# Substitutions in a minibinder against a Coccomyxa ubiquitin-like domain-containing protein

Target, a ubiquitin-like domain-containing protein from Coccomyxa: MQASEDAGNKWVYVKVKRKKSTFFLHIDLTETILEVKAKLQDLIQKDPKEMKLFREGAELQDSLTLADSKVENGDTLALTFALLDEPNSFEEIDITPHDGVGEE

Starting binder: EEEESEERVEREAERIIELLRANLEKISEAFERGIVVEEDDDDENLERAVEALFELFNYYQNRGPPIYDERLFRMLERYSDEILRLIDRLLNRQ

Nothing was measured at the bench; all structures and effects on binding were computed.

## 1. Phe57 to Met and Asn58 to Val

The starting binder served as the first reference. In its second helix, Phe57 lay against target His26 and Asn58 hydrogen-bonded to it. Tighter binding was computed for changing them to Met and Val, and this candidate became the reference.

Met57 made no lasting contact, but Val58 packed on target Val12 and Tyr13, and binder Asn62 gained a hydrogen bond to the backbone of target Trp11. A small nonpolar side chain may have suited this hydrophobic stretch, although neither substitution was tested alone.

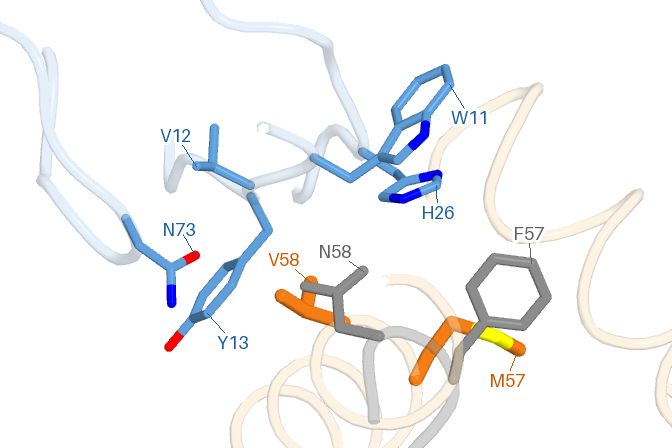
Asn58 to Val and Phe57 to Met near target Val12, Tyr13 and His26, with old side chains gray, new ones orange and target residues blue. These views use one predicted model apiece and draw its polar contacts as dashes; some don't hold up in repeat predictions, and the text doesn't count them.

## 2. Gly34 to Thr and Val58 to Leu

Binder loop residue Gly34 grazed target Phe24, Leu25 and Leu43, while Val58 rested on target Val12 and Tyr13. With Thr and Leu in their places, affinity was expected to decrease sharply.

Thr34 packed on target Phe23, Leu25 and Leu43, and Leu58 additionally reached Trp11. However, binder Val36 left target Leu43, and binder Glu51 lost its hydrogen bond to target Tyr13. The extra bulk may have displaced neighboring contacts.

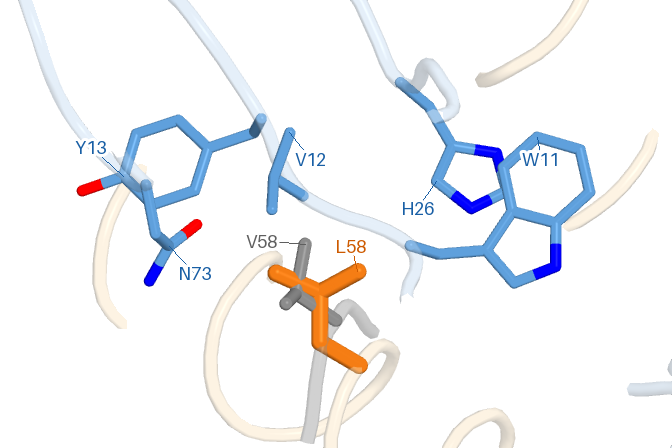
Val58 to Leu near target Trp11, Val12 and Tyr13, with the old binder laid onto the new pose.

## 3. Glu51 to Arg and Phe54 to Pro

In the binder's second helix, Glu51 formed a salt bridge with target Lys15 and touched Tyr13 and Phe24. Phe54 covered target Tyr13, Phe24, Leu25 and His26. Predicted binding under substitution to Arg and Pro was severely impaired.

No reliable pose emerged. Arginine would bring like charge toward Lys15, while proline would remove a central aromatic ring and disrupt the helix; either could have been responsible.

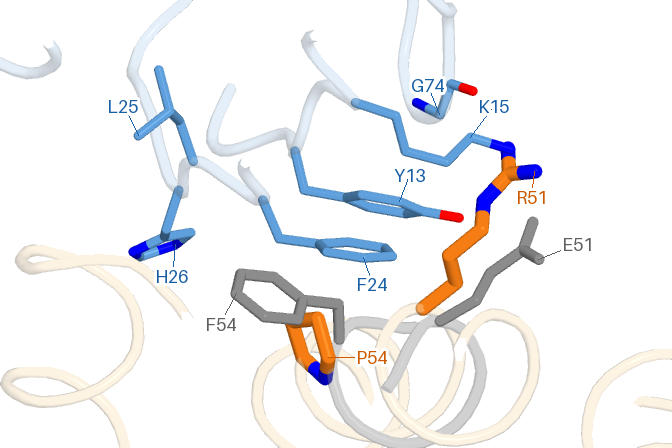
Glu51 to Arg and Phe54 to Pro near target Tyr13, Lys15 and Phe24, with the candidate laid onto the reference pose.

## 4. Glu32 to Gln and Asn62 to Leu

Glu32, in the binder's first helix, brushed target Lys39, and Asn62, in the second, hydrogen-bonded to the backbone of target Trp11. The Gln and Leu candidate was computed to bind more weakly.

Gln32 only skimmed target His26, Leu62 found no steady partner, and binder Val58 slipped off target Tyr13. Leucine's side chain cannot hydrogen-bond, which may have loosened this end of the helix.

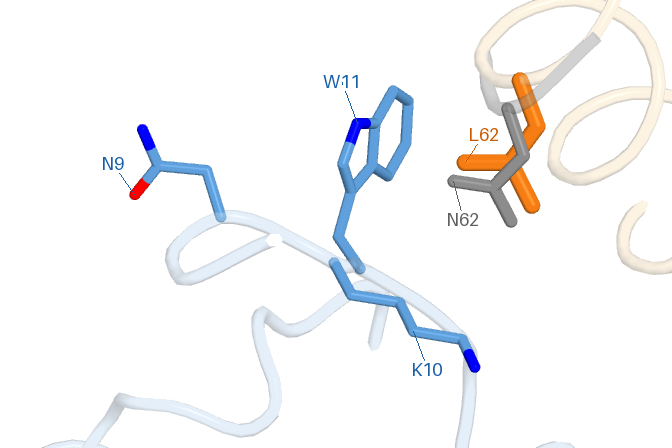
Asn62 to Leu beside target Asn9, Lys10 and Trp11.

## 5. Glu51 to Val and Glu55 to Val

Both helical binder glutamates packed on and hydrogen-bonded to target Tyr13, and Glu51 also engaged Lys15 and Phe24. With valine at both positions, a steep fall in affinity was predicted.

Val51 retained only packing on Tyr13, and Val55 lost touch with the target. Binder Glu47 picked up a salt bridge to Lys15, apparently without compensating. Valine probably lacked the reach and polarity needed here, and it also favors helices less.

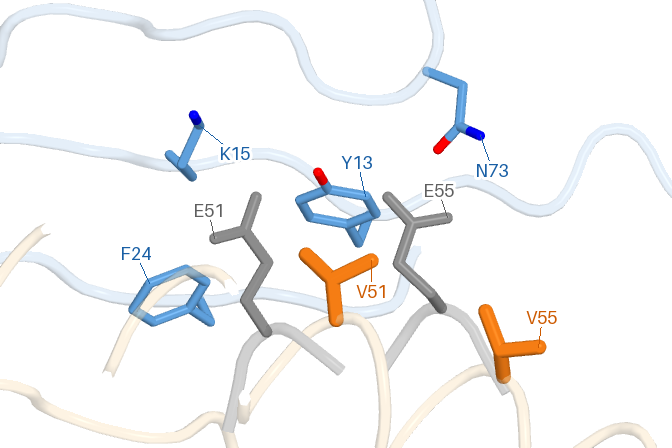
Glu51 to Val and Glu55 to Val near target Tyr13, Lys15 and Phe24.

## 6. Ile35 to Trp and Val37 to Asp

Binder strand residues Ile35 and Val37 paired through backbone hydrogen bonds with target Phe24 and Thr22, respectively; Val37 also packed on Phe24. Modelled binding with Trp and Asp there was greatly impaired.

The complex could not be placed with confidence. Beta-branched residues favor strands, so losing them, and setting a charge beside Phe24, plausibly undermined the pairing.

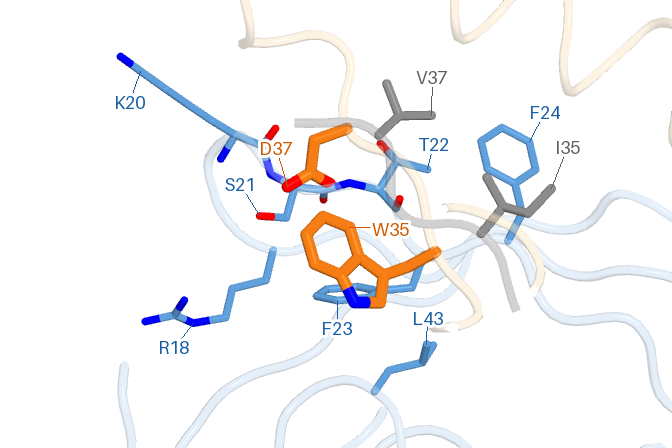
Val37 to Asp and Ile35 to Trp near target Thr22, Phe23 and Phe24, with the candidate laid onto the reference pose.

## 7. Glu39 to Asp and Asn62 to Asp

Binder loop residue Glu39 made a backbone hydrogen bond with target Lys20, while Asn62 held the backbone of target Trp11. Weaker binding was computed for aspartate at both sites.

Asp39 kept its backbone bond and packed on target Lys20 and His98. Asp62 gave up the Trp11 bond and barely reached target Lys10, and binder Val58 left target Tyr13. These losses may have outweighed the new packing.

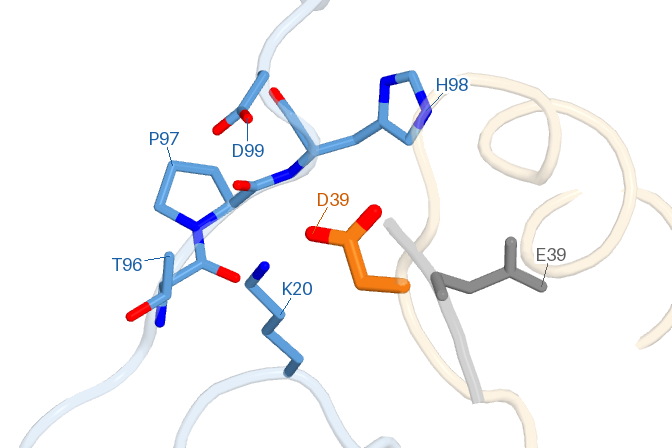
Glu39 to Asp near target Lys20 and His98, with the old binder laid onto the new pose.

## 8. Arg33 to Glu and Asn62 to Asp

Arg33, in the binder's first helix, lightly touched target Leu43, and Asn62 bonded to the target Trp11 backbone. On changing them to Glu and Asp, affinity was expected to stay about the same. The reference was retained.

Glu33 remained peripheral, while Asp62 now formed a salt bridge with target Lys10. Binder Glu32 and Glu44 gained packing on target His26 and His98, respectively, but contacts with Tyr13 weakened and binder Phe54 left His26. Gains and losses seemingly cancelled, and Asp62 was tolerated in this setting.

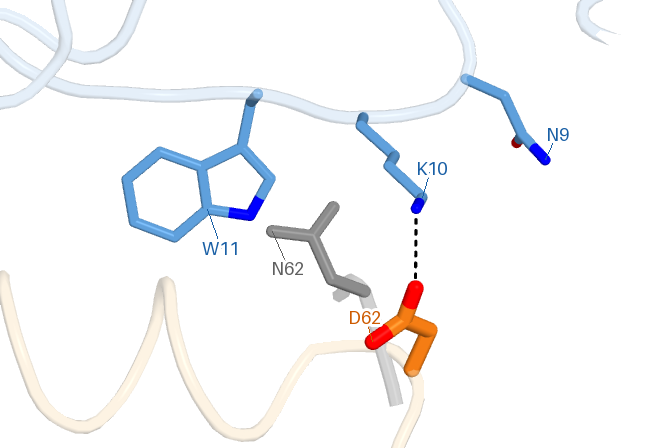
Asn62 to Asp beside target Lys10 and Trp11.

## 9. Val37 to His and Gln61 to Leu

Binder Val37 paired with target Thr22 and packed on Phe24. Gln61, in the binder's second helix, lay against target Trp11 and His26, hydrogen-bonding to the latter. Predicted binding under substitution to His and Leu was strongly impaired.

His37 preserved the backbone pairing but lost Phe24, and Leu61 kept only Trp11. Losing either the nonpolar contact on Phe24 or the polar one with His26 could have been costly.

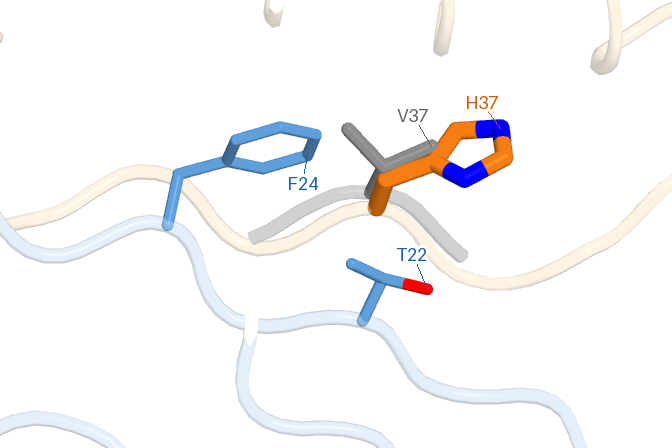
Val37 to His beside target Thr22 and Phe24.

## 10. Phe31 to His and Ile35 to Phe

Phe31, in the binder's first helix, packed on target His26, and Ile35 paired with the target Phe24 backbone. Computation gave weaker binding for the His and Phe candidate.

His31 still packed on His26 and added a hydrogen bond, while Phe35 maintained the pairing. The contacts did not explain the decline.

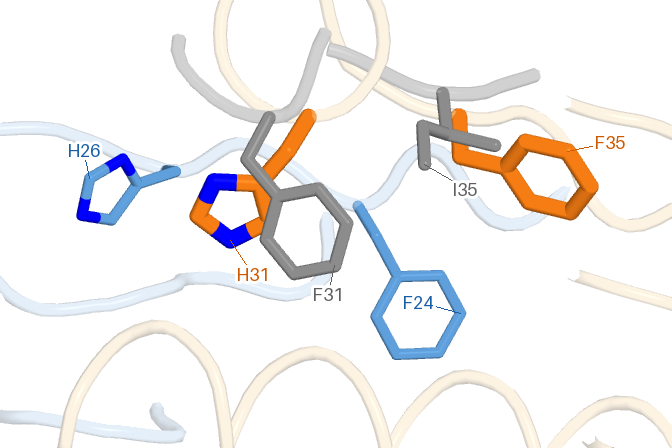
Ile35 to Phe and Phe31 to His near target Phe24 and His26.

## 11. Glu39 to Phe and Glu47 to Asp

Binder Glu39 bonded to the target Lys20 backbone. Glu47, in the binder's second helix, formed a salt bridge with target Lys17 and packed on Phe24. With Phe and Asp, respectively, affinity was predicted to drop substantially.

Both new residues touched Phe24, and Asp47 hydrogen-bonded to target His98, but the Lys20 and Lys17 interactions disappeared. The loop following the binder strand had probably lost its anchorage.

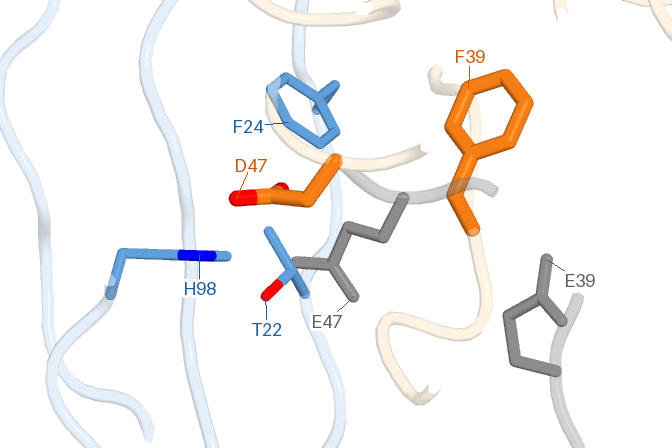
Glu47 to Asp and Glu39 to Phe near target Thr22, Phe24 and His98, with the old binder laid onto the new pose.

## 12. Asp40 to Ser and Glu47 to Phe

Binder loop residue Asp40 had no persistent target contact, whereas Glu47 engaged target Lys17 and Phe24. Modelled binding with Ser and Phe was improved, and this candidate became the reference.

Ser40 stayed clear of the target, while Phe47 packed on target Thr22, Phe24 and His98. Binder Glu39 took over the Lys17 salt bridge, and binder Phe31 and Met57 gained a backbone hydrogen bond and packing, respectively, with target His26. Although binder Glu51 left target Tyr13, the ring probably helped by covering more surface without leaving Lys17 unpaired.

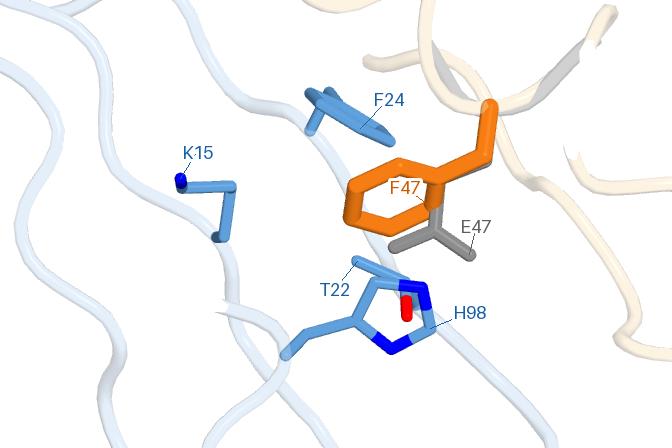
Glu47 to Phe near target Thr22, Phe24 and His98, with the old binder laid onto the new pose.

## 13. Ser40 to Glu and Phe47 to Glu

Binder Ser40 lacked a steady partner, and Phe47 spanned target Thr22, Phe24 and His98. Glutamate at both positions was computed to weaken binding.

Glu40 made no lasting contact. Glu47 returned to target Lys17 and Phe24, and binder Glu51 regained target Tyr13, but binder Phe31 lost its backbone bond to target His26. This near reversal supported a role for Phe47, although position 40 also became acidic again.

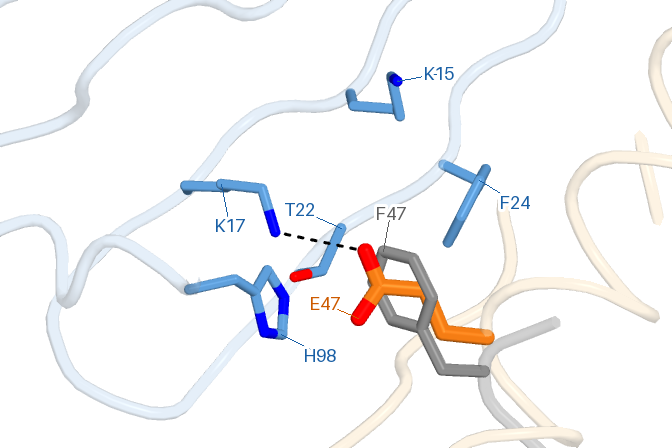
Phe47 to Glu near target Lys17, Thr22, Phe24 and His98.

## 14. Gln61 to Glu and Phe73 to Arg

Binder Gln61 packed on target Trp11 and His26, while Phe73, in the binder's third helix, had no stable target contact. With Glu and Arg there, affinity was expected to decrease.

Glu61 kept Trp11 but lost His26, and Arg73 remained uninvolved. A charge may have been less welcome between these rings, or removing Phe73 may have disturbed the binder's fold.

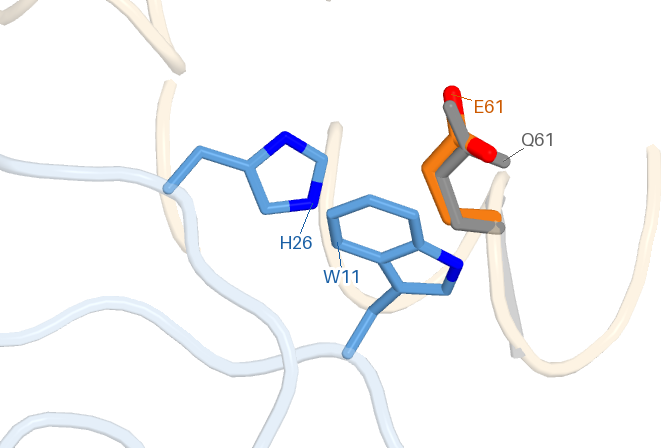
Gln61 to Glu beside target Trp11 and His26.

## 15. Phe31 to Arg and Glu39 to Leu

Binder Phe31 held target His26 through packing and a backbone hydrogen bond. Glu39 engaged target Lys17, Lys20 and His98. Predicted binding under substitution to Arg and Leu was heavily impaired.

No dependable binding arrangement was found. Leucine could not replace the Lys17 salt bridge, and arginine removed the ring against His26, so both ends of the paired strand may have loosened.

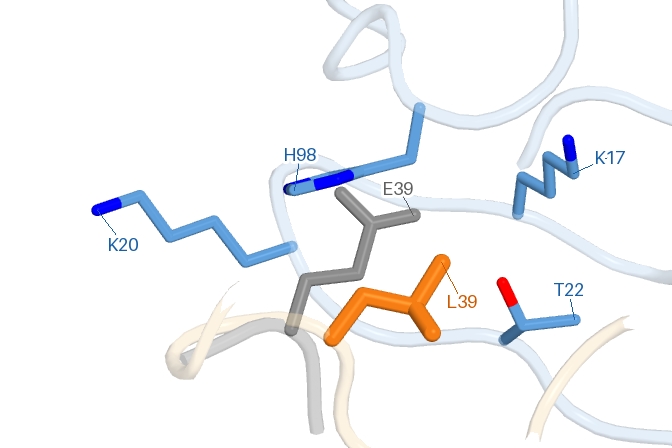
Glu39 to Leu near target Lys17, Lys20 and His98.

## 16. Asn45 to Ser and Gln61 to Glu

In the binder's second helix, Asn45 had no regular target partner, and Gln61 rested on target Trp11 and His26. Much weaker binding was computed for the Ser and Glu candidate.

Ser45 remained out of contact. Glu61 this time kept both rings and hydrogen-bonded to His26, although binder Phe31 lost its backbone bond there. Both candidates carrying Glu61 had lower predicted affinity, but the contacts hardly accounted for so large a decline.

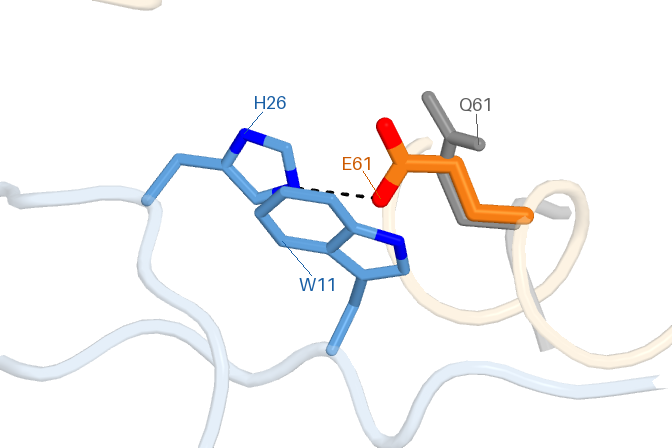
Gln61 to Glu next to target Trp11 and His26.

## The final design and the target's preferences

Candidate 12 was the best overall, carrying Asp40 to Ser, Glu47 to Phe, Phe57 to Met and Asn58 to Val. It was predicted to bind far better than the starting binder, through a confidently modelled interface.

Final binder: EEEESEERVEREAERIIELLRANLEKISEAFERGIVVEESDDDENLFRAVEALFELMVYYQNRGPPIYDERLFRMLERYSDEILRLIDRLLNRQ

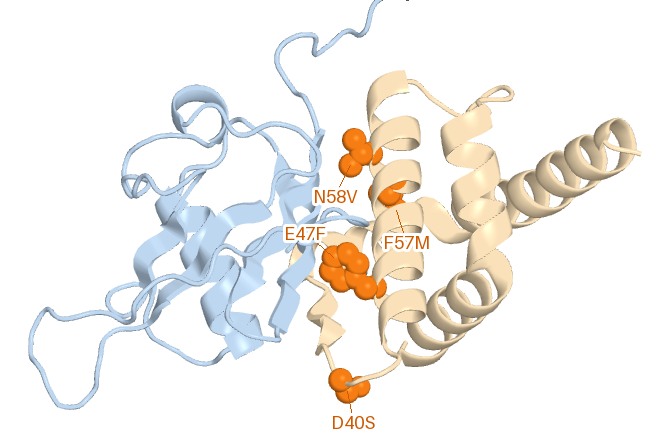
The whole final complex, with the target pale blue, the binder pale orange and side chains differing from the start as orange spheres.

Because substitutions came in pairs, preferences at single positions remained inferences. The predictions favored a binder strand paired with target Thr22 to Phe24, with beta-branched Ile35 and Val37, flanked by Phe31 on target His26 and Glu39 near target Lys17 and Lys20.

Along the binder's second helix, they favored aromatic rings at 47 and 54 around target Phe24, a compact nonpolar residue at 58 on target Val12 and Tyr13, and glutamates at 51 and 55 for target Lys15 and Tyr13, respectively. Neutral Gln61 and polar Asn62 suited the area around target Trp11.

The predictions argued against proline in this helix, added bulk at binder positions 34, 35 and 58, polar residues at 31 and 37, hydrophobic replacements for the glutamates at 39, 51 and 55, arginine at 51, and a negative charge at 61. Added contacts tended not to help when backbone pairing or established neighboring contacts were lost.